Self-study notes: a helical minibinder on a CHC2-type zinc finger protein

The target is a zinc finger CHC2-type domain-containing protein from an unclassified Prevotella, a kind of domain best known from bacterial DNA primases. The sequence used may be one domain of it.

Target sequence: MNNEDLYRTRATPIEEVAERLGIRIVRHKALCPFHDDKHPSLHFNVKRNRFCCYACGARGNVIDLVMRYNNFGFKEAAMWIDGGDHTIAAGSGVMPVGRSGQTDFRGVATVDVEYLSTLIVHPTIEGKAADFLFVERKIDPKVAQWCGLTSVTEPTPCWRWGKAFYDAPSLLIPYRDVDGRLLSVQGRYLGTEDKPRFRFPRGSHVGMYNKPMIRCLTPGDELWITEGPSDCWAMMSAGHKAVAIPSATTLTMGDIRLINNGLPEGVTLHMMPDRDRPGMELFQALKRHFPNLKGHVLPDGVKDYGEYWKTR

The binder is a 66-residue minibinder built mostly from helices. Starting sequence: MTDEEIREGIKKRAEEFAKTGAAAIFARFADEVAHDPEDYALYLKYTKEELVPAFRKFFSDGSIFK

This is the structural model for those sequences.
């Protein structure tokens, strides 16, 4: 994506983007979807094209909003804003999703976890997905089993009745709550066509990746925080207990509380940030939420932990 | 649920986990205890006693989770 494409993406009206995500706006304000909000704390500045929640501190531009709301990476959020599958999902397959007492004036869509469960209950990692995980990234097969990773070799619906699809070939990546309940499934496209690399079903609110690891911690353990799931798998393959947080704006209040208050005694937090500006900015943002987070430097010659792990 | 019923439920999940290694195994029992704080506390206790050792054993041969 070049600078002109990014400029156009950032210029997409923020209230239009928010409404496409299912956020109900009244007089440039909304209930914040990123914390338990009882009064409209999420403010939209139309002139600056930005959002800010004055209760929880969530803020940013249109891309940040989509990243946080859908748990997308930067490029995927930008591509979502520019078009693609959101038009299909928003227009046709979702009949009063999220209206059964969840947020009456928000109108937030909910994920069909029952359907998604059918896609992952019998994991099969084959073809391009097996090459990616086991040959290219050198991920330990037991880590893939723990995470419940699977694959699809044909375009596969994200919704039982919907027109949005995981493109093929893709790796399917389940996100779970701390007790192991399915929250959503991220698709990672592994093909060569010009398609979004990552896709979540509309309405996904997943937060931190690999939360069930927290139930496997014991007092004094190290918990490692990575940026993406693939770095998390690499950390686990190397013998570290790990979770992934793609950006500070994608953390939910529950995730913040779980890390600050819910870990066994003496657990220490560790991160080896990507060797780039987004990695250092994420570390600094996480340090504000987790003051005892310890930073580590990547070995020379690699840009992230996944690259380091695969060259060993 | 009784203490013993919760413990036995967790033990069954630990045995199944030894076969699959899947984090999803945790969810199969959590819903039964979700709404009673005392049951949930016992669930957490027996998860540490029964599932965490199974987790460690499942990963031990690959030098994972030293």
């Amino acid at each position: 994506m070049n600078n002109e494409d990014l400029y156009r993406t950032r210029a997409t009206p923020i209230e239009e983007v928010a409404e496409r995500l299912g956020i109900r706006i009244v007089r440039h304000k909304a209930l914040c979807p990123f914390h338990d909000d009882k009064h409209p704390s999420l403010h939209f500045n139309v002139k600056r094209n930005r959002f800010c929640c004055y209760a929880c501190g969530a803020r940013g531009n249109v891309i940040d909003l989509v990243m946080r709301y859908n748990n997308f990476g930067f490029k995927e959020a930008a591509m979502w804003i520019d078009g693609g599958d959101h038009t299909i999902a928003a227009g046709s397959g979702v009949m009063p999703v999220g209206r059964s007492g969840q947020t009456d004036f928000r109108g937030v869509a909910t994920v069909d976890v029952e359907y998604l469960s059918t896609l992952i209950v019998h994991p099969t990692i084959e073809g391009k997905a097996a090459d990616f995980l086991f040959v290219e990234r050198k991920i330990d097969p037991k880590v893939a089993q723990w995470c419940g990773l699977t694959s699809v070799t044909e375009p596969t619906p994200c919704w039982r009745w919907g027109k949005a699809f995981y493109d093929a070939p893709s790796l399917l990546i389940p996100y779970r709550d701390v007790d192991g309940r399915l929250l959503s499934v991220q698709g990672r496209y592994l093909g060569t066509e010009d398609k979004p690399r990552f896709r979540f079903p509309r309405g996904s609110h997943v937060g931190m990746y690999n939360k069930p690891m927290i139930r496997c911690l014991t007092p004094g353990d190290e918990l490692w925080i990575t940026e993406g799931p693939s770095d998390c798998w690499a950390m686990m393959s190397a013998g570290h207990k790990a979770v992934a947080i793609p950006s500070a704006t994608t953390l939910t209040m529950g995730d913040i509380r779980l890390i600050n208050n819910g870990l066994p005694e003496g657990v220490t937090l560790h991160m080896m940030p990507d060797r780039d500006r987004p990695g250092m900015e994420l570390f600094q943002a996480l340090k504000r939420h987790f003051p005892n987070l310890k930073g580590h430097v990547l070995p020379d010659g690699v840009k992230d932990y996944g690259e380091y792990w695969k060259t060993r | 649920m009784t203490d013993e019923e919760i413990r036995e439920g967790i033990k069954k999940r630990a045995e199944e986990f030894a076969k699959t290694g899947a984090a999803a195994i945790f969810a199969r029992f959590a819903d039964e205890v979700a709404h009673d704080p005392e049951d949930y506390a016992l669930y957490l206790k027996y998860t540490k006693e029964e599932l965490v050792p199974a987790f460690r054993k499942f990963f031990s041969d690959g030098s994972i989770f030293k």

Every structure and every binding outcome here is computed, and nothing has been measured. The site on the target mixes greasy and charged surface. One helix offers K142, V143, Q145 and W146, and another offers P212, M213, R215 and C216. Beside them lie a loop with D179, G180 and R181, and a further stretch running from M236 to K241. The starting design is the first baseline; a variant replaces it only when it is predicted to bind better.

Say whether G21→W raises predicted binding. It doesn't; it lowers it by a large margin, and the baseline stays. G21 sits in the loop before the binder's second helix, where its backbone hydrogen-bonds with the backbone of the target's W146. With tryptophan there, the model finds no placement it can trust. A likely reason is size: a bulky ring replaces a residue with no side chain.

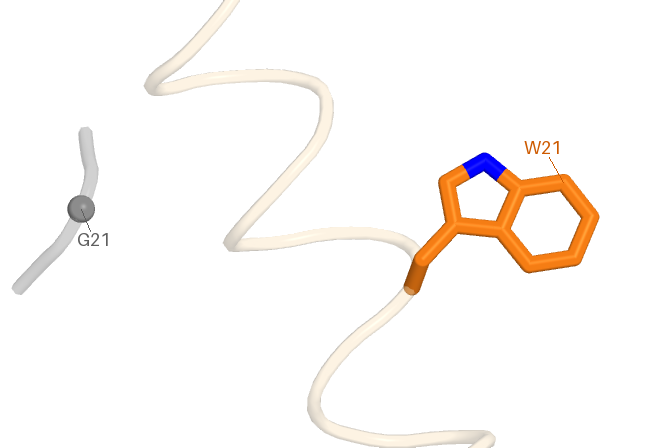
G21→W laid onto the earlier design's pose, old side chain gray and new one orange; target residues are blue in these close-ups, but none is near enough to be drawn here. These views use one predicted model apiece and draw its polar contacts as dashes; some don't hold up in repeat predictions, and the text doesn't count them.

If we swap in the F26→Q variant, does the binder hold onto the target any differently in the model? Yes, it loses hold, and badly, so the baseline is unchanged. F26, on helix 2, lies against the target's W146, P212 and C216. Q26 leaves them and only grazes V178, D179 and R215. Y43 of the binder picks up D179, which doesn't make up for the loss. Probably a polar side chain is a poor substitute for an aromatic one on this greasy patch.

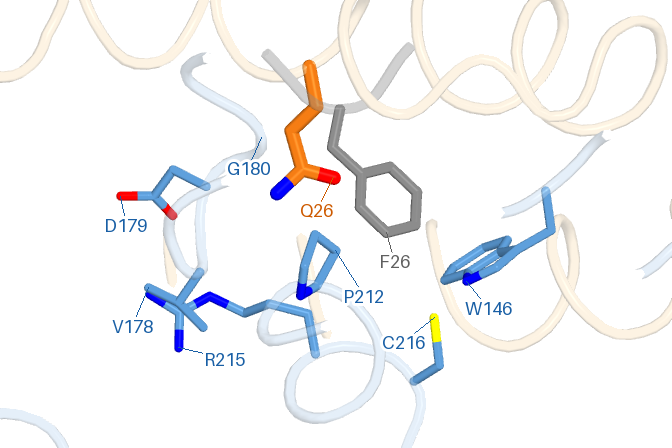
F26→Q, with W146, V178, D179, G180, P212, R215 and C216 of the target.

Is it true, as a colleague thinks, that the F59→Y variant is predicted to bind more poorly than the baseline? Yes, your colleague is right; the drop is plain, and F59 is kept. F59, on helix 3, rests on the target's K142, V143 and W146. Y59 keeps K142 and W146 but loses V143. Elsewhere, I64 gains K142, while F58 loses Q145 and F65 loses G239. The added hydroxyl makes the ring more polar, which may suit this contact less well.

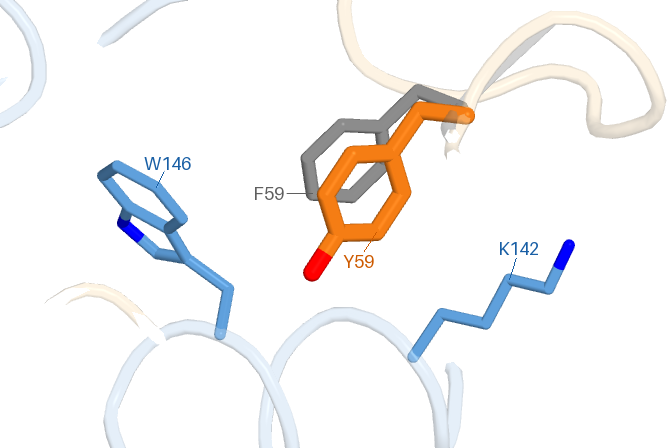
F59→Y, the old binder laid onto the new pose, with K142 and W146 of the target.

Does F59→E compromise predicted binding relative to the baseline? Yes, severely, and the baseline stands. The same three target residues, K142, V143 and W146, lose their aromatic partner, and the model no longer settles on a reliable pose. A negative charge could in principle attract K142, but that doesn't rescue the variant. With the tyrosine result, this suggests that the position wants a greasy ring.

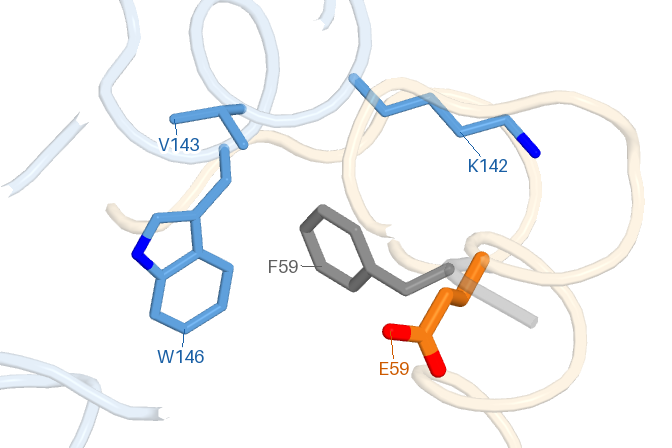
F59→E laid onto the earlier design's pose, with K142, V143 and W146 of the target.

What's the predicted binding verdict on F65→T? Indifferent: no real change, and F65 stays in the baseline. F65, in the loop near the binder's end, covers the target's M236, G239, H240 and K241, whereas T65 hardly reaches G239. Other contacts shift too: Y43 gains D179, S63 gains a hydrogen bond to D140, and I64 trades D140 for K241. These gains may offset the loss, though the contacts alone can't settle it.

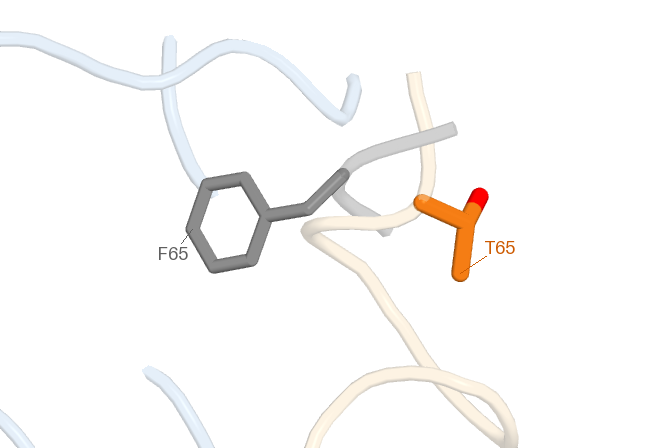
F65→T, the old binder laid onto the new pose; no target residue is close enough to be drawn.

Say whether A23→I raises predicted binding. It does, plainly, and I23 is carried forward into a new baseline. A23 begins helix 2, touching the target's W146 and P212 and sharing a backbone hydrogen bond with W146. I23 keeps P212 and adds G180, but loses W146. The backbone bond from G21 to W146 also goes, as do F26's contacts with W146 and C216. In exchange, Y43 bonds to and packs against D179, and L51 reaches R215. The larger greasy side chain may help, but the rearrangement is too broad to credit one contact.

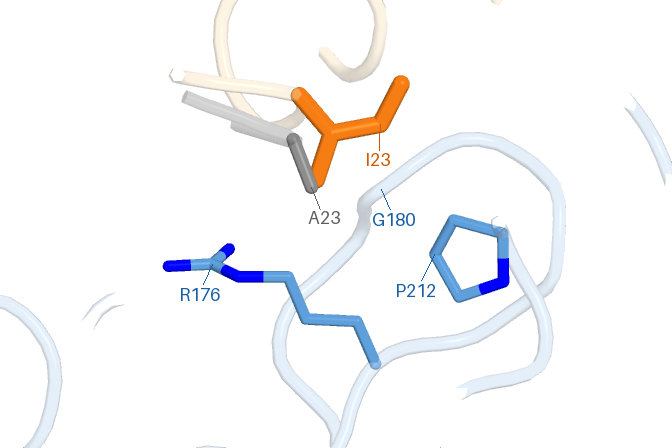
A23→I, the old binder laid onto the new pose, with R176, G180 and P212 of the target.

If we swap in the D31→E variant, does the binder hold onto the target any differently in the model? Not really; it comes out about the same, and D31 is retained. Both acids, on helix 2, pack against the target's R181 and form a salt bridge with it. Y43 loses D179 and D61 loses its salt bridge with K142, while I23 gains W146 and A27 gains G180. The shared negative charge opposite R181 probably explains why the swap is tolerated.

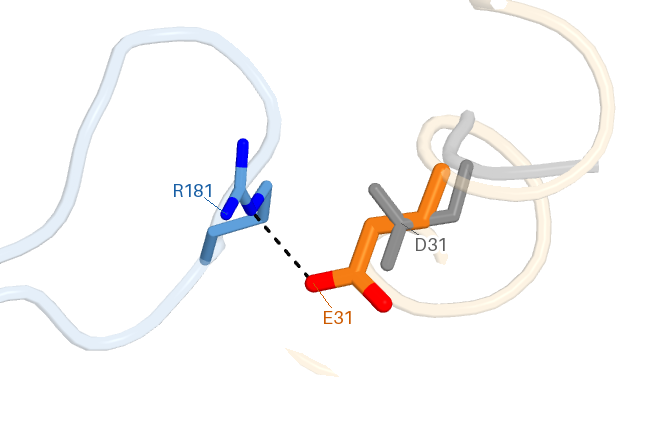
D31→E, with R181 of the target.

Is it true, as a colleague thinks, that the Y43→F variant is predicted to bind more poorly than the baseline? Yes, and by a wide margin, so Y43 remains. On helix 3, Y43 hydrogen-bonds to the target's D179 and packs on it. Phenylalanine keeps the ring but lacks the hydroxyl, and the model loses its trustworthy pose. Losing a polar group beside a charged residue is a plausible cause.

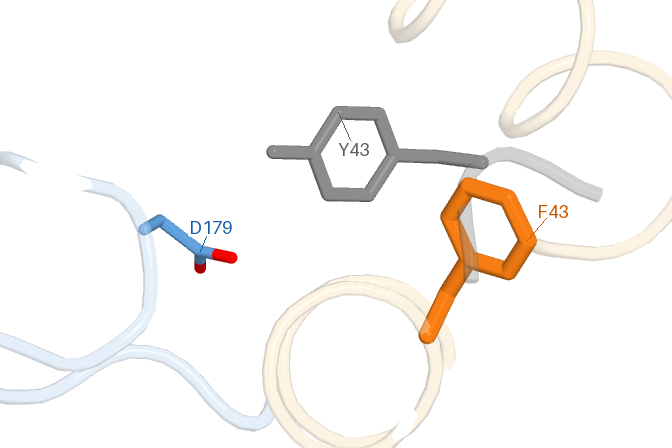
Y43→F laid onto the earlier design's pose, with D179 of the target.

Does D31→Y compromise predicted binding relative to the baseline? Yes, heavily, and D31 is kept. The salt bridge to the target's R181 has no replacement, and no dependable pose emerges. Since glutamate is tolerated here and tyrosine isn't, negative charge appears to matter, although tyrosine's bulk could also contribute.

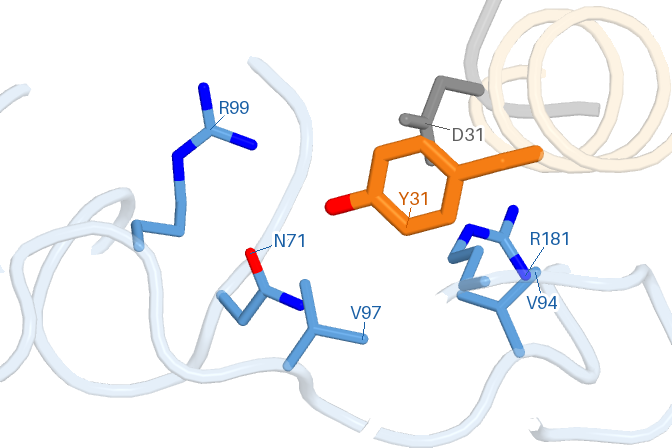
D31→Y laid onto the earlier design's pose, with N71, V94, V97, R99 and R181 of the target.

What's the predicted binding verdict on P37→V? Unfavorable: much weaker binding, and the baseline holds. P37 lies at the start of helix 3 and has no lasting contact with the target, yet with valine the model can't place the binder convincingly. The contacts don't explain this. An effect on the binder's own fold is possible, but unproven.

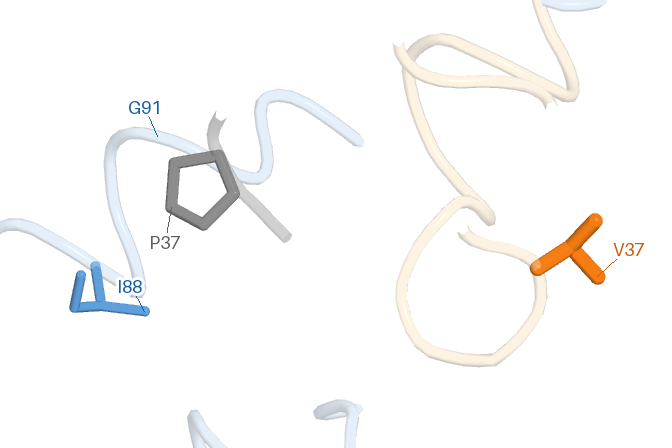
P37→V laid onto the earlier design's pose, with I88 and G91 of the target.

Say whether D36→E raises predicted binding. It doesn't; binding is flat, and D36 stays. This loop residue has no steady target contact in either form, and the negative charge is preserved. D61's salt bridge with the target's K142 disappears, with no visible cost to the prediction. A conservative swap away from the interface would be expected to do little.

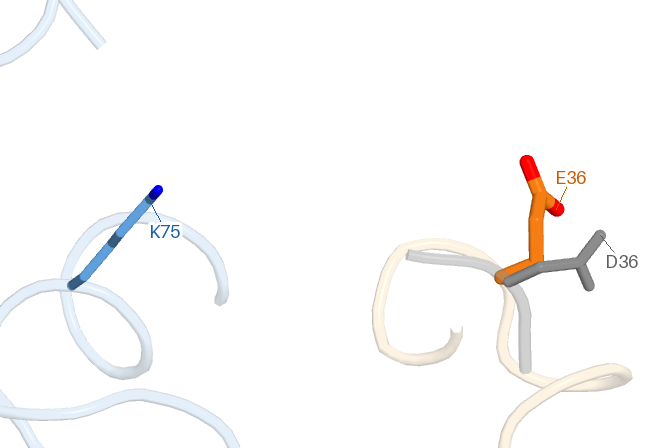
D36→E, with K75 of the target.

If we swap in the S63→P variant, does the binder hold onto the target any differently in the model? Yes, it holds on better, a plain gain, and P63 joins I23 in the new baseline. S63, in the loop after helix 3, makes no steady contact, while P63 packs on the target's D140, V143 and S237. The pose shifts as well: A27 gains G180 and I64 gains K241, but D61 loses K142 and F65 loses M236 and G239. Proline's less polar surface may suit this spot, though the shift blurs the cause.

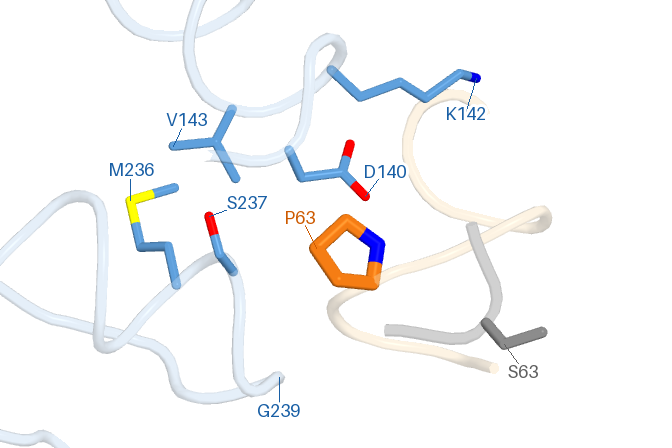
S63→P, the old binder laid onto the new pose, with D140, K142, V143, M236, S237 and G239 of the target.

Is it true, as a colleague thinks, that the Y43→K variant is predicted to bind more poorly than the baseline? Yes, far more poorly, so Y43 stays. In this baseline Y43 packs on the target's D179. Lysine brings a positive charge that could attract D179, yet the model finds no credible pose. Phenylalanine, with a ring but no hydroxyl, also fails here, so the position seems to need both features of tyrosine.

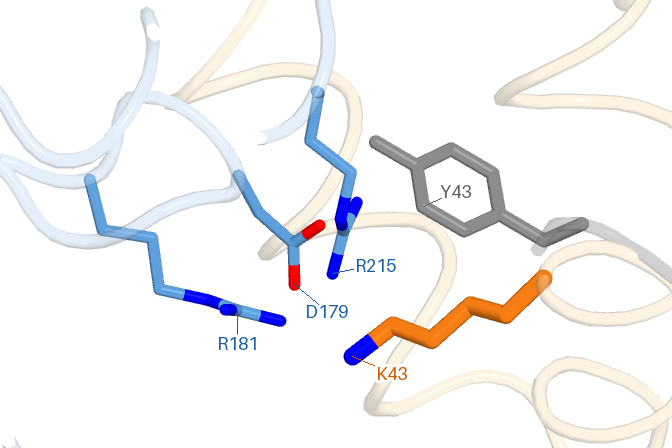
Y43→K laid onto the earlier design's pose, with D179, R181 and R215 of the target.

Does A27→G compromise predicted binding relative to the baseline? No, it matches it, and A27 is kept. A27, on helix 2, shares a backbone hydrogen bond with the target's D179 and touches G180 and R181. G27 drops the side-chain contacts but keeps the backbone bond, and D61 regains its salt bridge with K142. The small methyl group seems to contribute little.

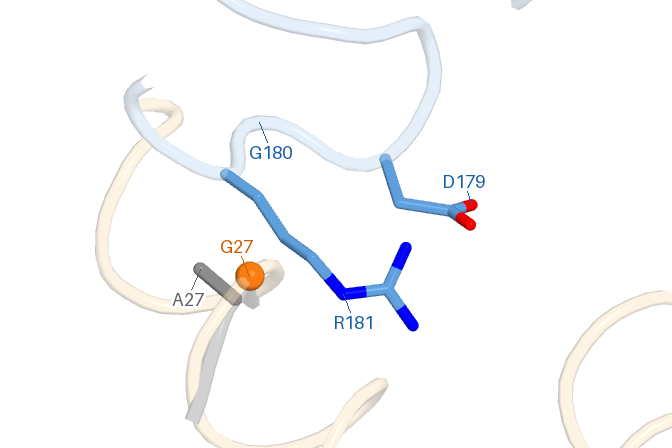
A27→G, with D179, G180 and R181 of the target.

What's the predicted binding verdict on G62→T? Unfavorable: much weaker binding, and G62 is retained. This loop glycine only brushes the target's K142, but with threonine the model can't settle on a pose. So slight a contact doesn't account for so large a drop. The added side chain may simply be too big here.

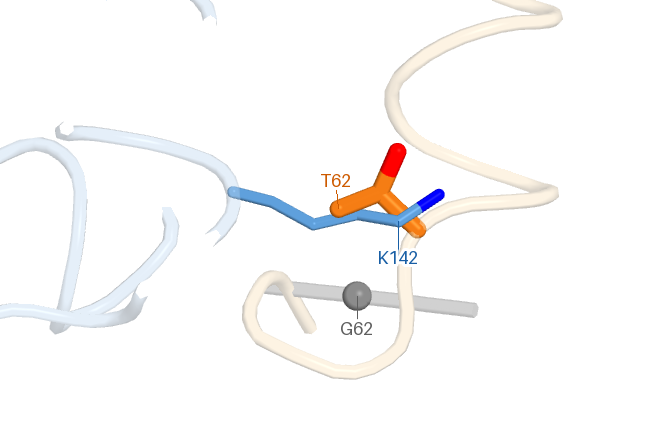
G62→T laid onto the earlier design's pose, with K142 of the target.

Say whether A34→F raises predicted binding. It doesn't; binding is flat, and A34 stays. Near the end of helix 2, A34 barely meets the target's R181, and F34 finds no steady partner at all. A large greasy side chain that gains no lasting contact would be expected to add little.

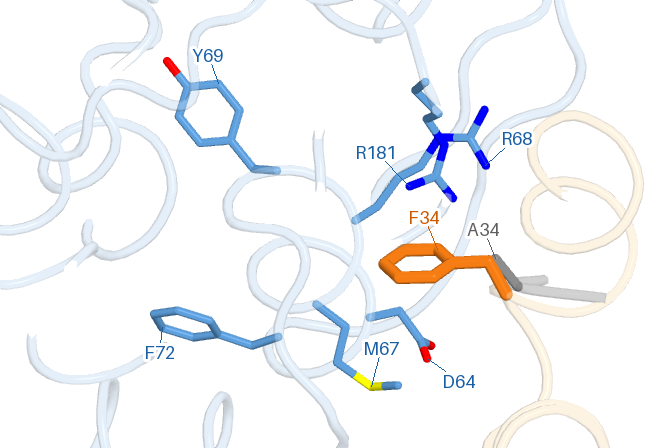
A34→F, the old binder laid onto the new pose, with D64, M67, R68, Y69, F72 and R181 of the target.

If we swap in the F55→L variant, does the binder hold onto the target any differently in the model? Yes, it loses some hold, a plain drop, and F55 is kept. F55, on helix 3, packs on the target's W146, M213 and C216; L55 keeps W146 and C216 but loses M213. The pose shifts, costing P63 its contact with V143 and I64 its contacts with G239 and K241. D61 regains K142, and F65 regains M236 and G239, without making up the difference. Leucine's smaller, non-aromatic side chain probably fills this patch less well.

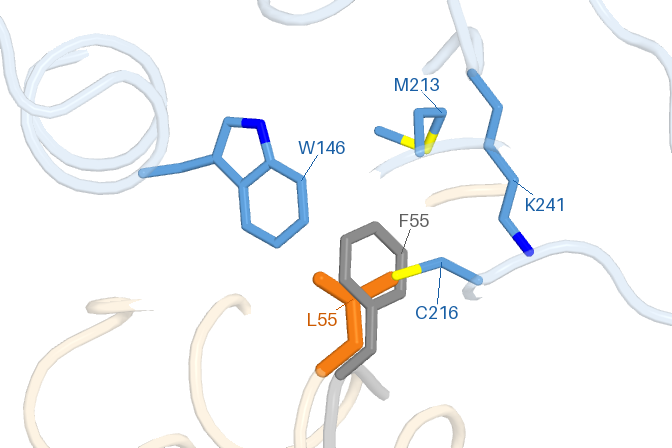
F55→L, with W146, M213, C216 and K241 of the target.

The best design overall therefore carries two mutations, A23→I and S63→P, and is predicted to bind far better than the starting design. Final sequence: MTDEEIREGIKKRAEEFAKTGAIAIFARFADEVAHDPEDYALYLKYTKEELVPAFRKFFSDGPIFK

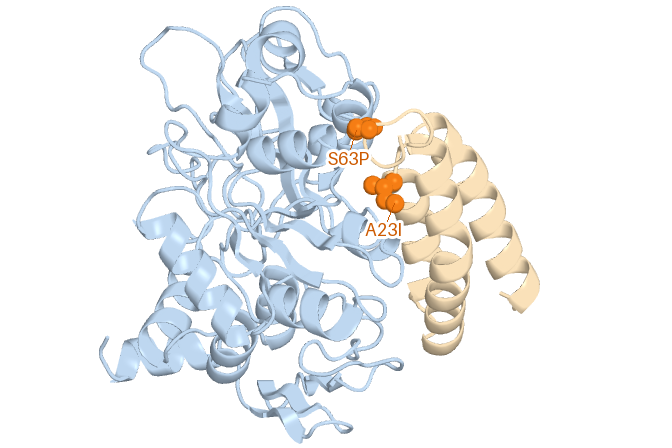
The whole final complex, target pale blue and binder pale orange, with the side chains that differ from the start as orange spheres.

What does this target want from a binder? The predictions favor greasy aromatic side chains at F55 and F59, facing W146 and its neighbors; leucine at 55 and tyrosine or glutamate at 59 all do worse. F26 also resists a polar swap, but it was tested only in the starting design, before its contacts changed. Position 31 favors a negative charge opposite R181, with aspartate and glutamate equivalent. Position 43 favors tyrosine beside D179, since neither phenylalanine nor lysine replaces it. Isoleucine at 23 and proline at 63 are favored too, though each came with wider rearrangement. Positions 27, 34, 36 and 65 tolerate the single changes tried. What the predictions advise against is bulk at G21 or G62, and valine at P37, even where direct contacts give little warning.